Designing a minibinder against a condensation domain-containing protein

A glutamate stands out in a largely nonpolar strand of the target, a condensation domain-containing protein from Kineosporiaceae. That strand and the helices near it form the site for a 70-residue minibinder. All structures here are computed, and whether a substitution strengthens, weakens or maintains binding is likewise calculated rather than measured.

Target sequence: MGSESLPLWSVTLTVAGEAVDVCEVRAALDRLLAQHPFLSSVRYSATRAELRYWDEARDVDDAAAMALRLWPEHRVSAGLPAWSVAGLEVVDRATVEHRAQATGRHRRGLSARRPRTLDLIGDIAPW

Starting binder: QVSVKRIRFGDVEIEVYPARPNHLRLWFDEDGMLYLEIESEDERFEFSFDAKDPSEFLEFFEAILEALRR

Predicted complex (target, then binder):
């Protein structure tokens, strides 16, 4: 009836499984990011990956359910390993921002660099 | 206003109180322990149990989500 804006949720999905050549994991993650440029960051190793992104959802459980539904589809399309979900975290934006202020104030000048325009593509790095 | 959700999974039964969580975390560690954290502005719920099979992660997680939707 009236206009509603959906809250933003930070979603972190962790998947893990049998070891795969790290170069193949990286190549698949590059394809995933190209297909889904909304990913904020990706961390990986030969046995696991952590995918982080923002989602608009009515509540925390909708964001969580969507994450579980989308992983099998994205895995197949990007050619990712047949890894299983090993973790999921969903946090509202206000809580994420509150944590970032506390952490940044705590001692972290190291990650306080200005974002560059090349950050339009999500950050992919090994653990 | 506040509703108690009861979730049964195998021999485990837990009660979840937060009606509108702003943080949900579920993860499986390398020792085979499954952890659940549900938090709202005023309350925090944490639970863990020894999961014998990683496939139990998704079953437990779906049970949590179903209970929260009620």
């Amino acid at each position: 009836m009236g206009s509603e804006s959906l809250p933003l949720w930070s979603v972190t999905l962790t998947v893990a499984g049998e070891a795969v050549d790290v170069c193949e994991v990286r190549a698949a993650l590059d394809r995933l990011l190209a297909q889904h440029p909304f990913l904020s960051s990706v961390r990986y190793s030969a046995t696991r990956a952590e995918l982080r992104y923002w989602d608009e959802a009515r509540d925390v459980d909708d964001a969580a359910a969507m994450a579980l539904r989308l992983w099998p589809e994205h895995r197949v399309s990007a050619g990712l390993p047949a890894w299983s979900v090993a973790g999921l975290e969903v946090v509202d934006r206000a809580t994420v921002e509150h944590r970032a202020q506390a952490t940044g104030r705590h001692r972290r000048g190291l990650s306080a660099r200005r974002p560059r325009t090349l950050d339009l593509i999500g950050d992919i790095a090994p653990w | 206003q506040v509703s108690v959700k009861r979730i049964r999974f195998g021999d485990v039964e837990i009660e979840v109180y937060p009606a509108r969580p702003n943080h949900l975390r579920l993860w499986f560690d390398e020792d085979g322990m499954l952890y659940l954290e549900i938090e709202s502005e005023d309350e925090r719920f944490e639970f863990s149990f020894d999961a014998k099979d990683p496939s139990e992660f998704l079953e437990f997680f779906e049970a949590i989500l179903e209970a929260l939707r009620r």

In the starting model, the binder's third strand runs alongside the target strand, with Asn22, Leu24, Leu26 and Phe28 making backbone hydrogen bonds to target Asp92, Val90, Leu88 and Ala86, respectively. Binder His23 hydrogen bonds to the glutamate, Glu89, while the binder's helix lays Phe57, Phe61 and Leu65 across the target strand and a neighboring helix. Each round begins from the best design so far, called the parent sequence, and is compared with it.

Round 1. Is the R69Y variant predicted to hold onto the target as well as before?

Result: No, it holds on less well. Arg69, near the end of the binder's helix, forms a salt bridge with target Asp62, which a neutral tyrosine cannot do. Losing the charge may be the cause, but the variant cannot be placed reliably on the target. The parent sequence stays.

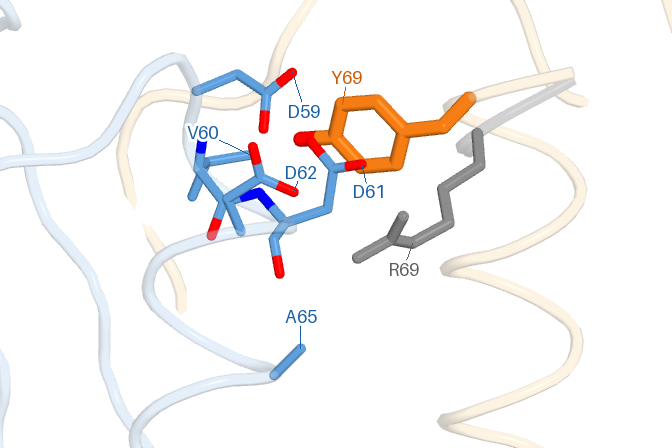
R69Y is overlaid on the parent's pose near target Asp61, Asp62 and Ala65, with the old side chain in gray, the new one in orange and target residues in blue. In every panel, a dashed line is a polar contact in that particular model; the text goes by what most predictions agree on, which may be fewer bonds.

Round 2. Do R25Y, F61L and L65M together reduce predicted binding?

Result: Yes, they reduce it. In the parent, strand residue Arg25 lies against target Glu89. From the binder's helix, Phe61 meets target Leu68 and Leu88, and Leu65 meets target Asp61, Ala64 and Ala65. The substitutions remove a positive charge beside an acid and reshape the nonpolar face. With no trustworthy model of this complex, their effects remain unresolved, and none is kept.

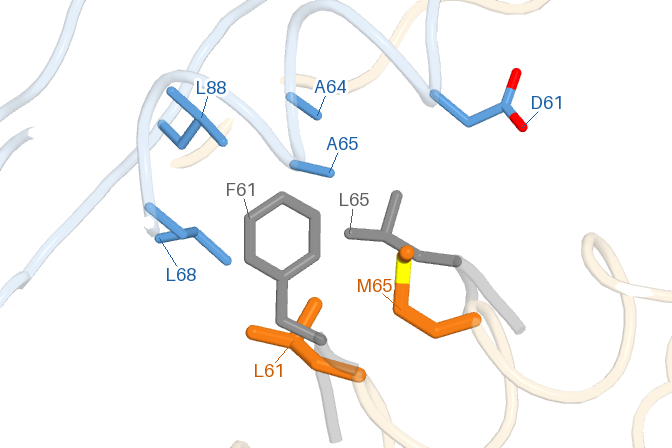
L65M and F61L are overlaid on the parent's pose beside target Asp61, Ala64, Ala65, Leu68 and Leu88.

Round 3. How do H23W and F28W alter the interaction between binder and target?

Result: The computed interaction is diminished. Both positions belong to the binder's pairing strand, where His23 contacts target Glu89 and Val91 and Phe28 rests on target Ala86. Tryptophan may be too bulky at either place, though the variant's position is too uncertain to tell. Both substitutions are dropped.

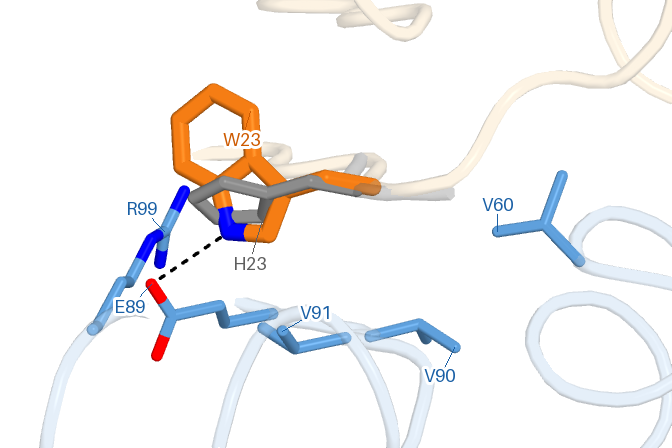
H23W is shown with target Val60, Glu89, Val90, Val91 and Arg99.

Round 4. Is the variant with R25F, F28V and L65I expected to bind the target worse?

Result: Yes, worse. The binder gives up its arginine beside target Glu89 and its aromatic ring on target Ala86, and puts a beta-branched side chain in place of the leucine facing the target helix. Any of these could matter, and no dependable arrangement of the complex emerges. The starting design remains the parent sequence.

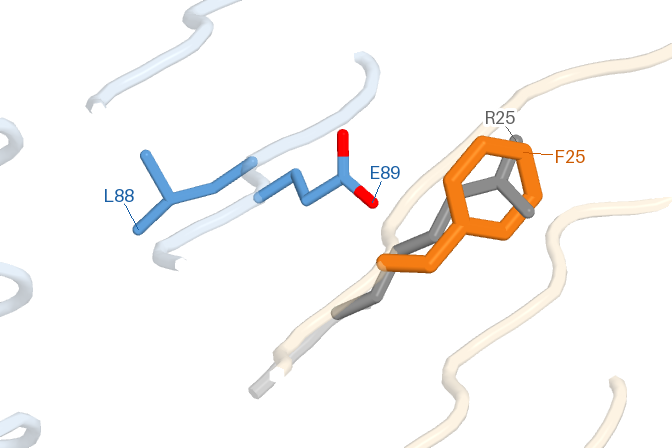
R25F is overlaid on the parent's pose next to target Leu88 and Glu89.

Round 5. Is the L26A variant predicted to hold onto the target as well as before?

Result: Yes, and even better. Alanine keeps the backbone hydrogen bond that leucine makes from the pairing strand to target Leu88, a bond that needs no large side chain. The unchanged contact does not explain the gain, although a smaller residue might let the strands settle together more easily. L26A enters the parent sequence.

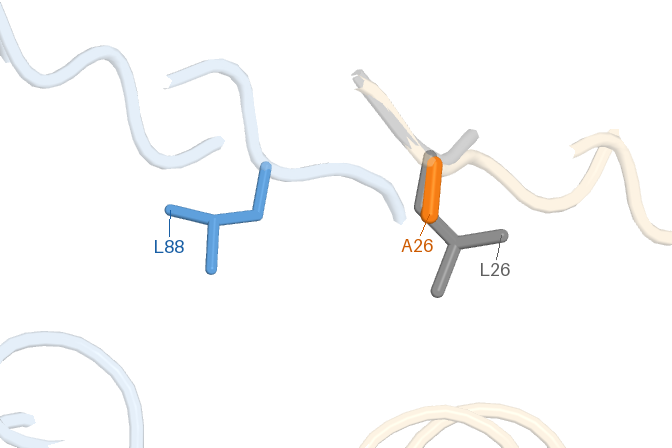
L26A is shown opposite target Leu88.

Round 6. Does L58Q reduce binding to the target?

Result: No, predicted binding holds about level. Leu58 in the binder's helix sits against target Leu68 and Val85, whereas the polar glutamine only grazes Leu68. That nonpolar contact therefore seems dispensable. With no clear gain, the parent sequence keeps its leucine.

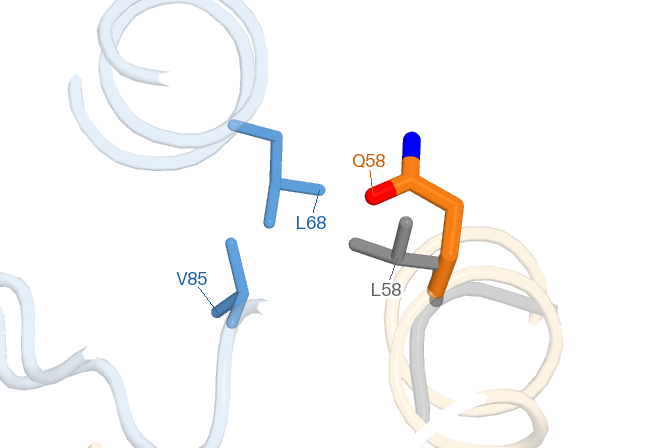
L58Q is shown with target Leu68 and Val85.

Round 7. How do P54V and L58Q together alter the interaction?

Result: The computed interaction is greatly enhanced. Pro54, early in the binder's helix, only brushes target Ser84 and Val85, while valine settles against Ser84 and Ala86. Binder Gln58 makes no lasting contact in place of the leucine's. Since L58Q alone changes little, the gain points to P54V, at least alongside Gln58. Valine's compact, branched side chain plausibly fits well over these small target residues. Both substitutions are carried forward.

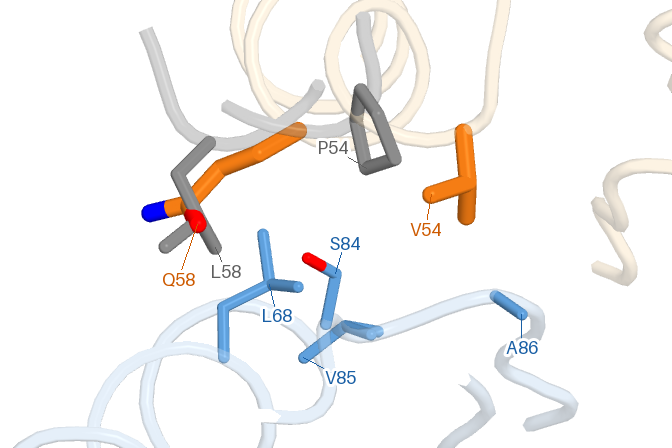
P54V and L58Q are shown with target Leu68, Ser84, Val85 and Ala86.

Round 8. Is the variant with P21I, N22K and R25K expected to bind worse?

Result: No, better. In the binder's loop, Ile21 takes over proline's contact with target Val60, and on the strand Lys25 lies against target Glu89 as arginine does. Binder Lys22 keeps asparagine's backbone hydrogen bond and packing with target Asp92 and adds a salt bridge to it. Elsewhere, binder Arg69 eases away from target Asp61. The new charge pair is an appealing explanation, but no variant isolates it. All three substitutions join the parent sequence.

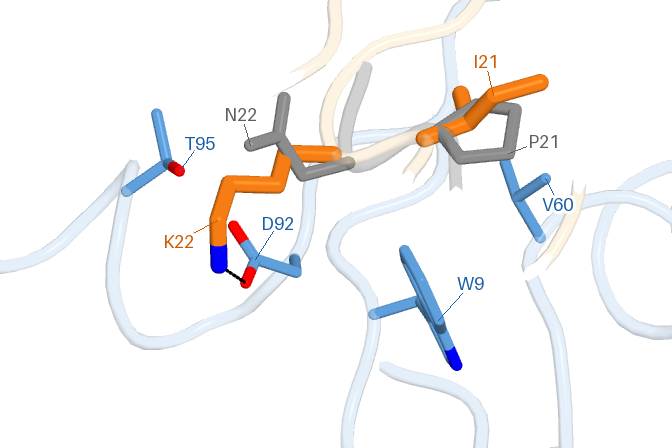
N22K and P21I are shown with target Trp9, Val60, Asp92 and Thr95.

Round 9. Is the E30D variant predicted to hold on as well as before?

Result: Yes, about as well. This binder loop position has no stable contact with the target as either acid, and shortening it preserves the charge. Binder His23 gains packing against target Arg99 without evident benefit. The parent sequence is unchanged.

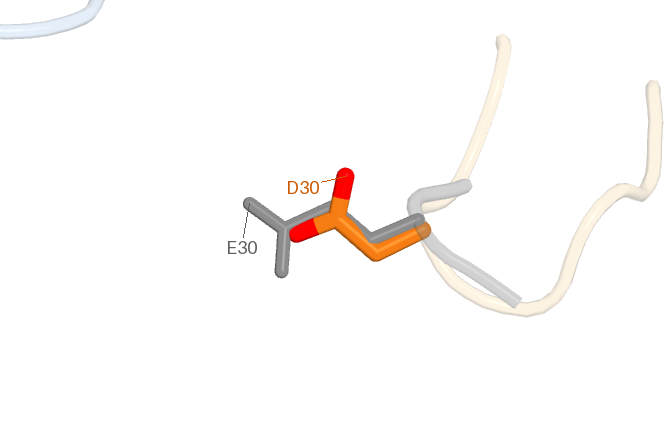
E30D is shown with no target residue close enough to draw.

Round 10. Do K22Y and F61V reduce predicted binding?

Result: Yes, they reduce it. Binder Tyr22 keeps the backbone bond and packing with target Asp92 and reaches target Thr95, but the salt bridge is gone. Binder Phe61 spans target Ala64, Leu68 and Leu88, whereas the shorter valine reaches only Leu68. The lost charge pair, the thinner nonpolar packing or both could be responsible. Neither substitution is kept.

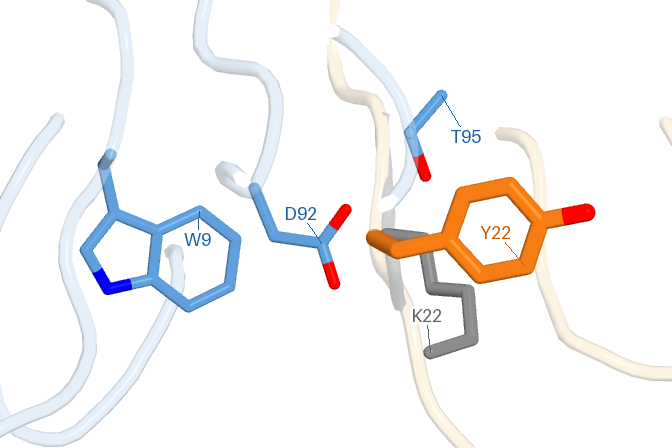
K22Y is shown with target Trp9, Asp92 and Thr95.

Round 11. How does R69K alter the interaction?

Result: It leaves the modelled interaction essentially unaltered. In this parent sequence Arg69 only skims target Asp61, and lysine does the same. Unlike the tyrosine of round 1, lysine retains a positive charge near an acidic stretch of the target, which may be why it is tolerated. Arginine stays.

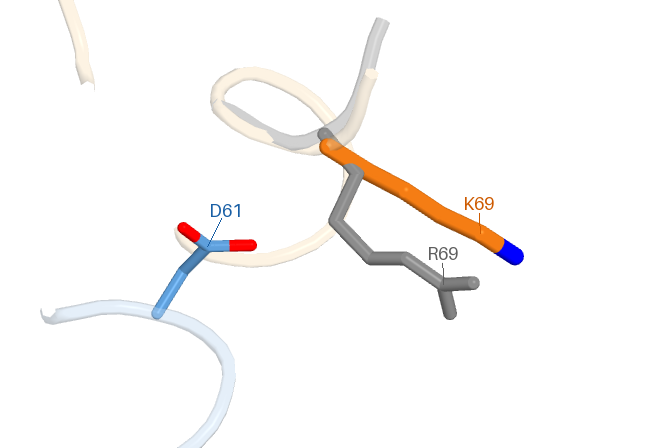
R69K is shown near target Asp61.

Round 12. Is the variant with H23Y and S55E expected to bind worse?

Result: Yes, far worse. Binder His23 hydrogen bonds to both Glu89 and Arg99 of the target. Tyrosine keeps the Glu89 bond but merely rests against Arg99. Binder helix position 55 has no persistent target contact as serine or glutamate, yet its neighbor Val54 loses target Ala86, which binder Phe28 now leans on. This round cannot divide the blame, and both substitutions are discarded.

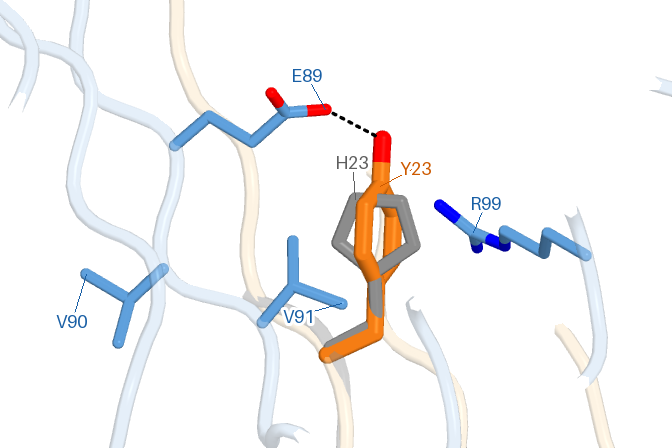
H23Y is shown with target Glu89, Val90, Val91 and Arg99.

Round 13. With H23Y, F28L and S55E, is the binder predicted to hold on as well as before?

Result: No, it holds on far less well. Binder Tyr23 again bonds to target Glu89 but not Arg99, and binder Glu55 stays clear of the target. Leu28 preserves the binder's backbone bond to target Ala86, while binder Val54 loses its packing on both Ser84 and Ala86. Adding F28L does not rescue the other two substitutions, and the parent sequence stands.

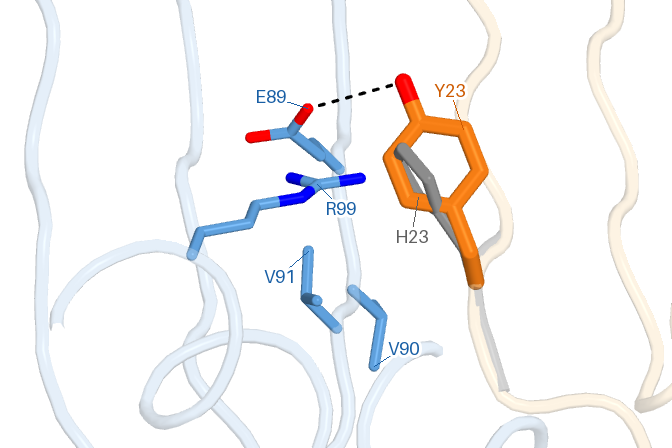
H23Y appears beside target Glu89, Val90, Val91 and Arg99.

Round 14. Do K22Y, R44S and L65V reduce predicted binding?

Result: Yes, they reduce it sharply. Binder Tyr22 again trades the salt bridge with target Asp92 for contact with Thr95. Binder Val65 still meets target Ala64 and Ala65 but lacks leucine's reach to Asp61, and position 44, on the binder's fifth strand, makes no regular contact either way. Binder Val54 also comes away from target Ser84 and Ala86. New contacts, from binder His23 to target Arg99 and from binder Arg69 to target Asp61 and Asp62, evidently do not compensate, even though the last is a salt bridge. No single cause is isolated, and nothing is carried forward.

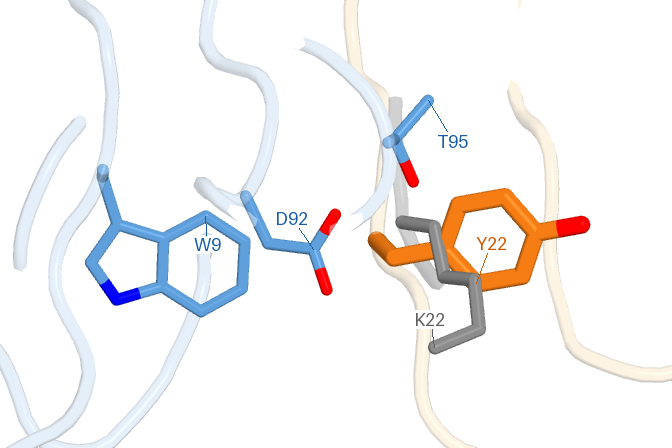
K22Y appears beside target Trp9, Asp92 and Thr95.

Round 15. How do K22Y, H23Y and R69K alter the interaction?

Result: The computed interaction is greatly diminished. The tyrosines still lie against the target, but the binder loses its salt bridge to Asp92 and its hydrogen bond to Arg99. Binder Lys69 grazes target Asp61 as arginine does. Because R69K alone is about neutral, suspicion falls on one or both tyrosines, whose packing seems a poor exchange for polar bonds. The parent sequence is retained.

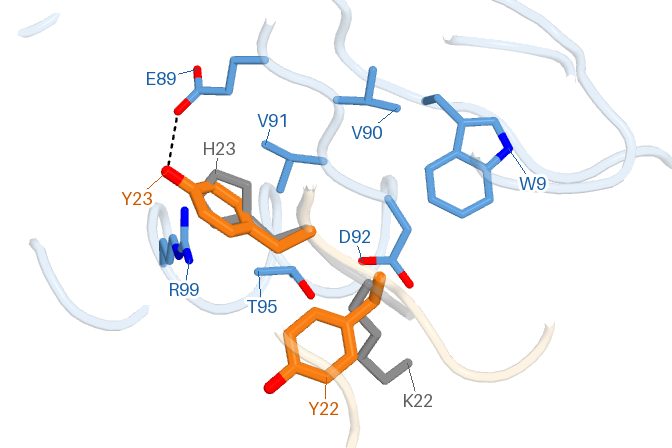
H23Y and K22Y are shown with target Glu89, Val91, Asp92, Thr95 and Arg99.

Round 16. Is the variant with H23Y, E30D and Q58E expected to bind worse?

Result: Yes, much worse. Binder Tyr23 again lacks the hydrogen bond to target Arg99, and binder Asp30 remains out of contact. Binder Gln58 lightly touches target Leu68 and Val85, whereas glutamate hydrogen bonds to target Ser84. Meanwhile binder Val54 loses target Ser84 and Ala86, and binder Phe61 loses target Ala64. E30D is tolerated alone, so the likelier causes are the tyrosine, a new charge beside the nonpolar patch, or both. All three are dropped.

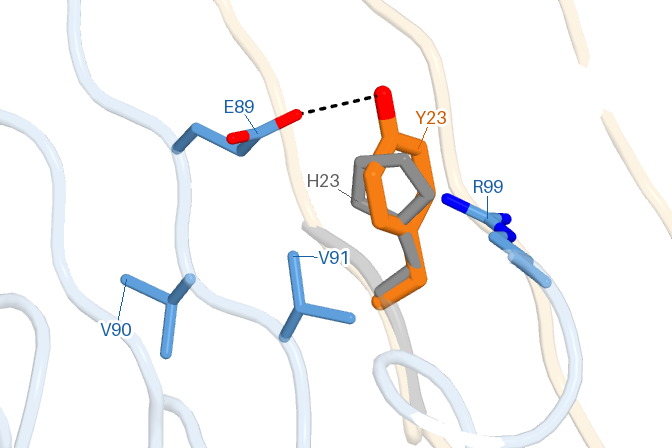
H23Y is drawn among target Glu89, Val90, Val91 and Arg99.

Round 17. Is the S55E variant predicted to hold onto the target as well as before?

Result: No, it holds on far less well. Neither serine nor glutamate at this binder helix position touches the target consistently, so the contacts do not explain the loss. Another acid near binder Asp53, Glu56 and Glu59 might unsettle the helix, but that is conjecture. S55E could by itself account for rounds 12 and 13, which weakens them as evidence against H23Y. Ser55 stays.

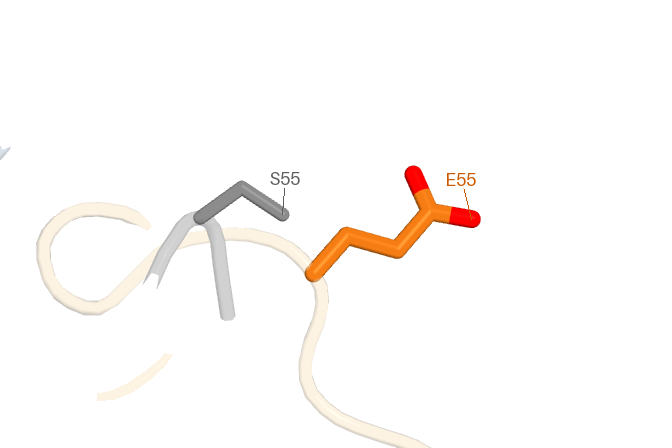
S55E is shown with the parent binder overlaid on the new pose and no target residue near enough to draw.

The best design overall comes from round 8 and carries P21I, N22K, R25K, L26A, P54V and L58Q. It is predicted to bind far better than the starting design, and its interface is modelled with confidence.

Final binder: QVSVKRIRFGDVEIEVYPARIKHLKAWFDEDGMLYLEIESEDERFEFSFDAKDVSEFQEFFEAILEALRR

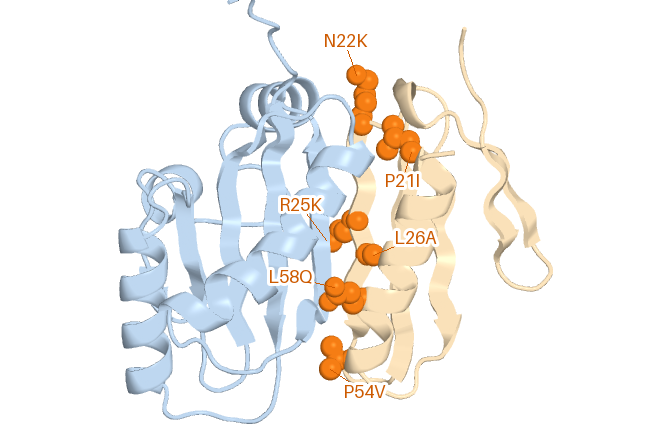
The whole final complex is shown with the target in pale blue, the binder in pale orange and the side chains that differ from the start as orange spheres.

The predictions favor a binder that pairs its backbone with the target strand from Ala86 to Asp92, through binder positions 22, 24, 26 and 28, with alanine preferred to leucine at 26. Polar side chains complement the target's charges: binder Lys22 pairs with Asp92, binder His23 bonds to Glu89 and Arg99, binder Lys25 lies against Glu89, and binder Glu39 forms a salt bridge with Arg99.

Elsewhere they favor nonpolar side chains. Binder Ile21 and Leu24 cover target Val60. From the binder's helix, a compact Val54 fits against target Ser84 and Ala86, aromatic Phe57 and Phe61 cover the target strand and adjoining helix, and Leu65 and Leu68 rest on that helix around target Asp61.

The predictions argue against glutamate at binder position 55 and tyrosine at 69, each unfavorable alone. Less firmly, since the evidence comes only from combined substitutions, they discourage large aromatic residues at binder positions 22 and 23, an acid at 58, and smaller side chains at 61 and 65.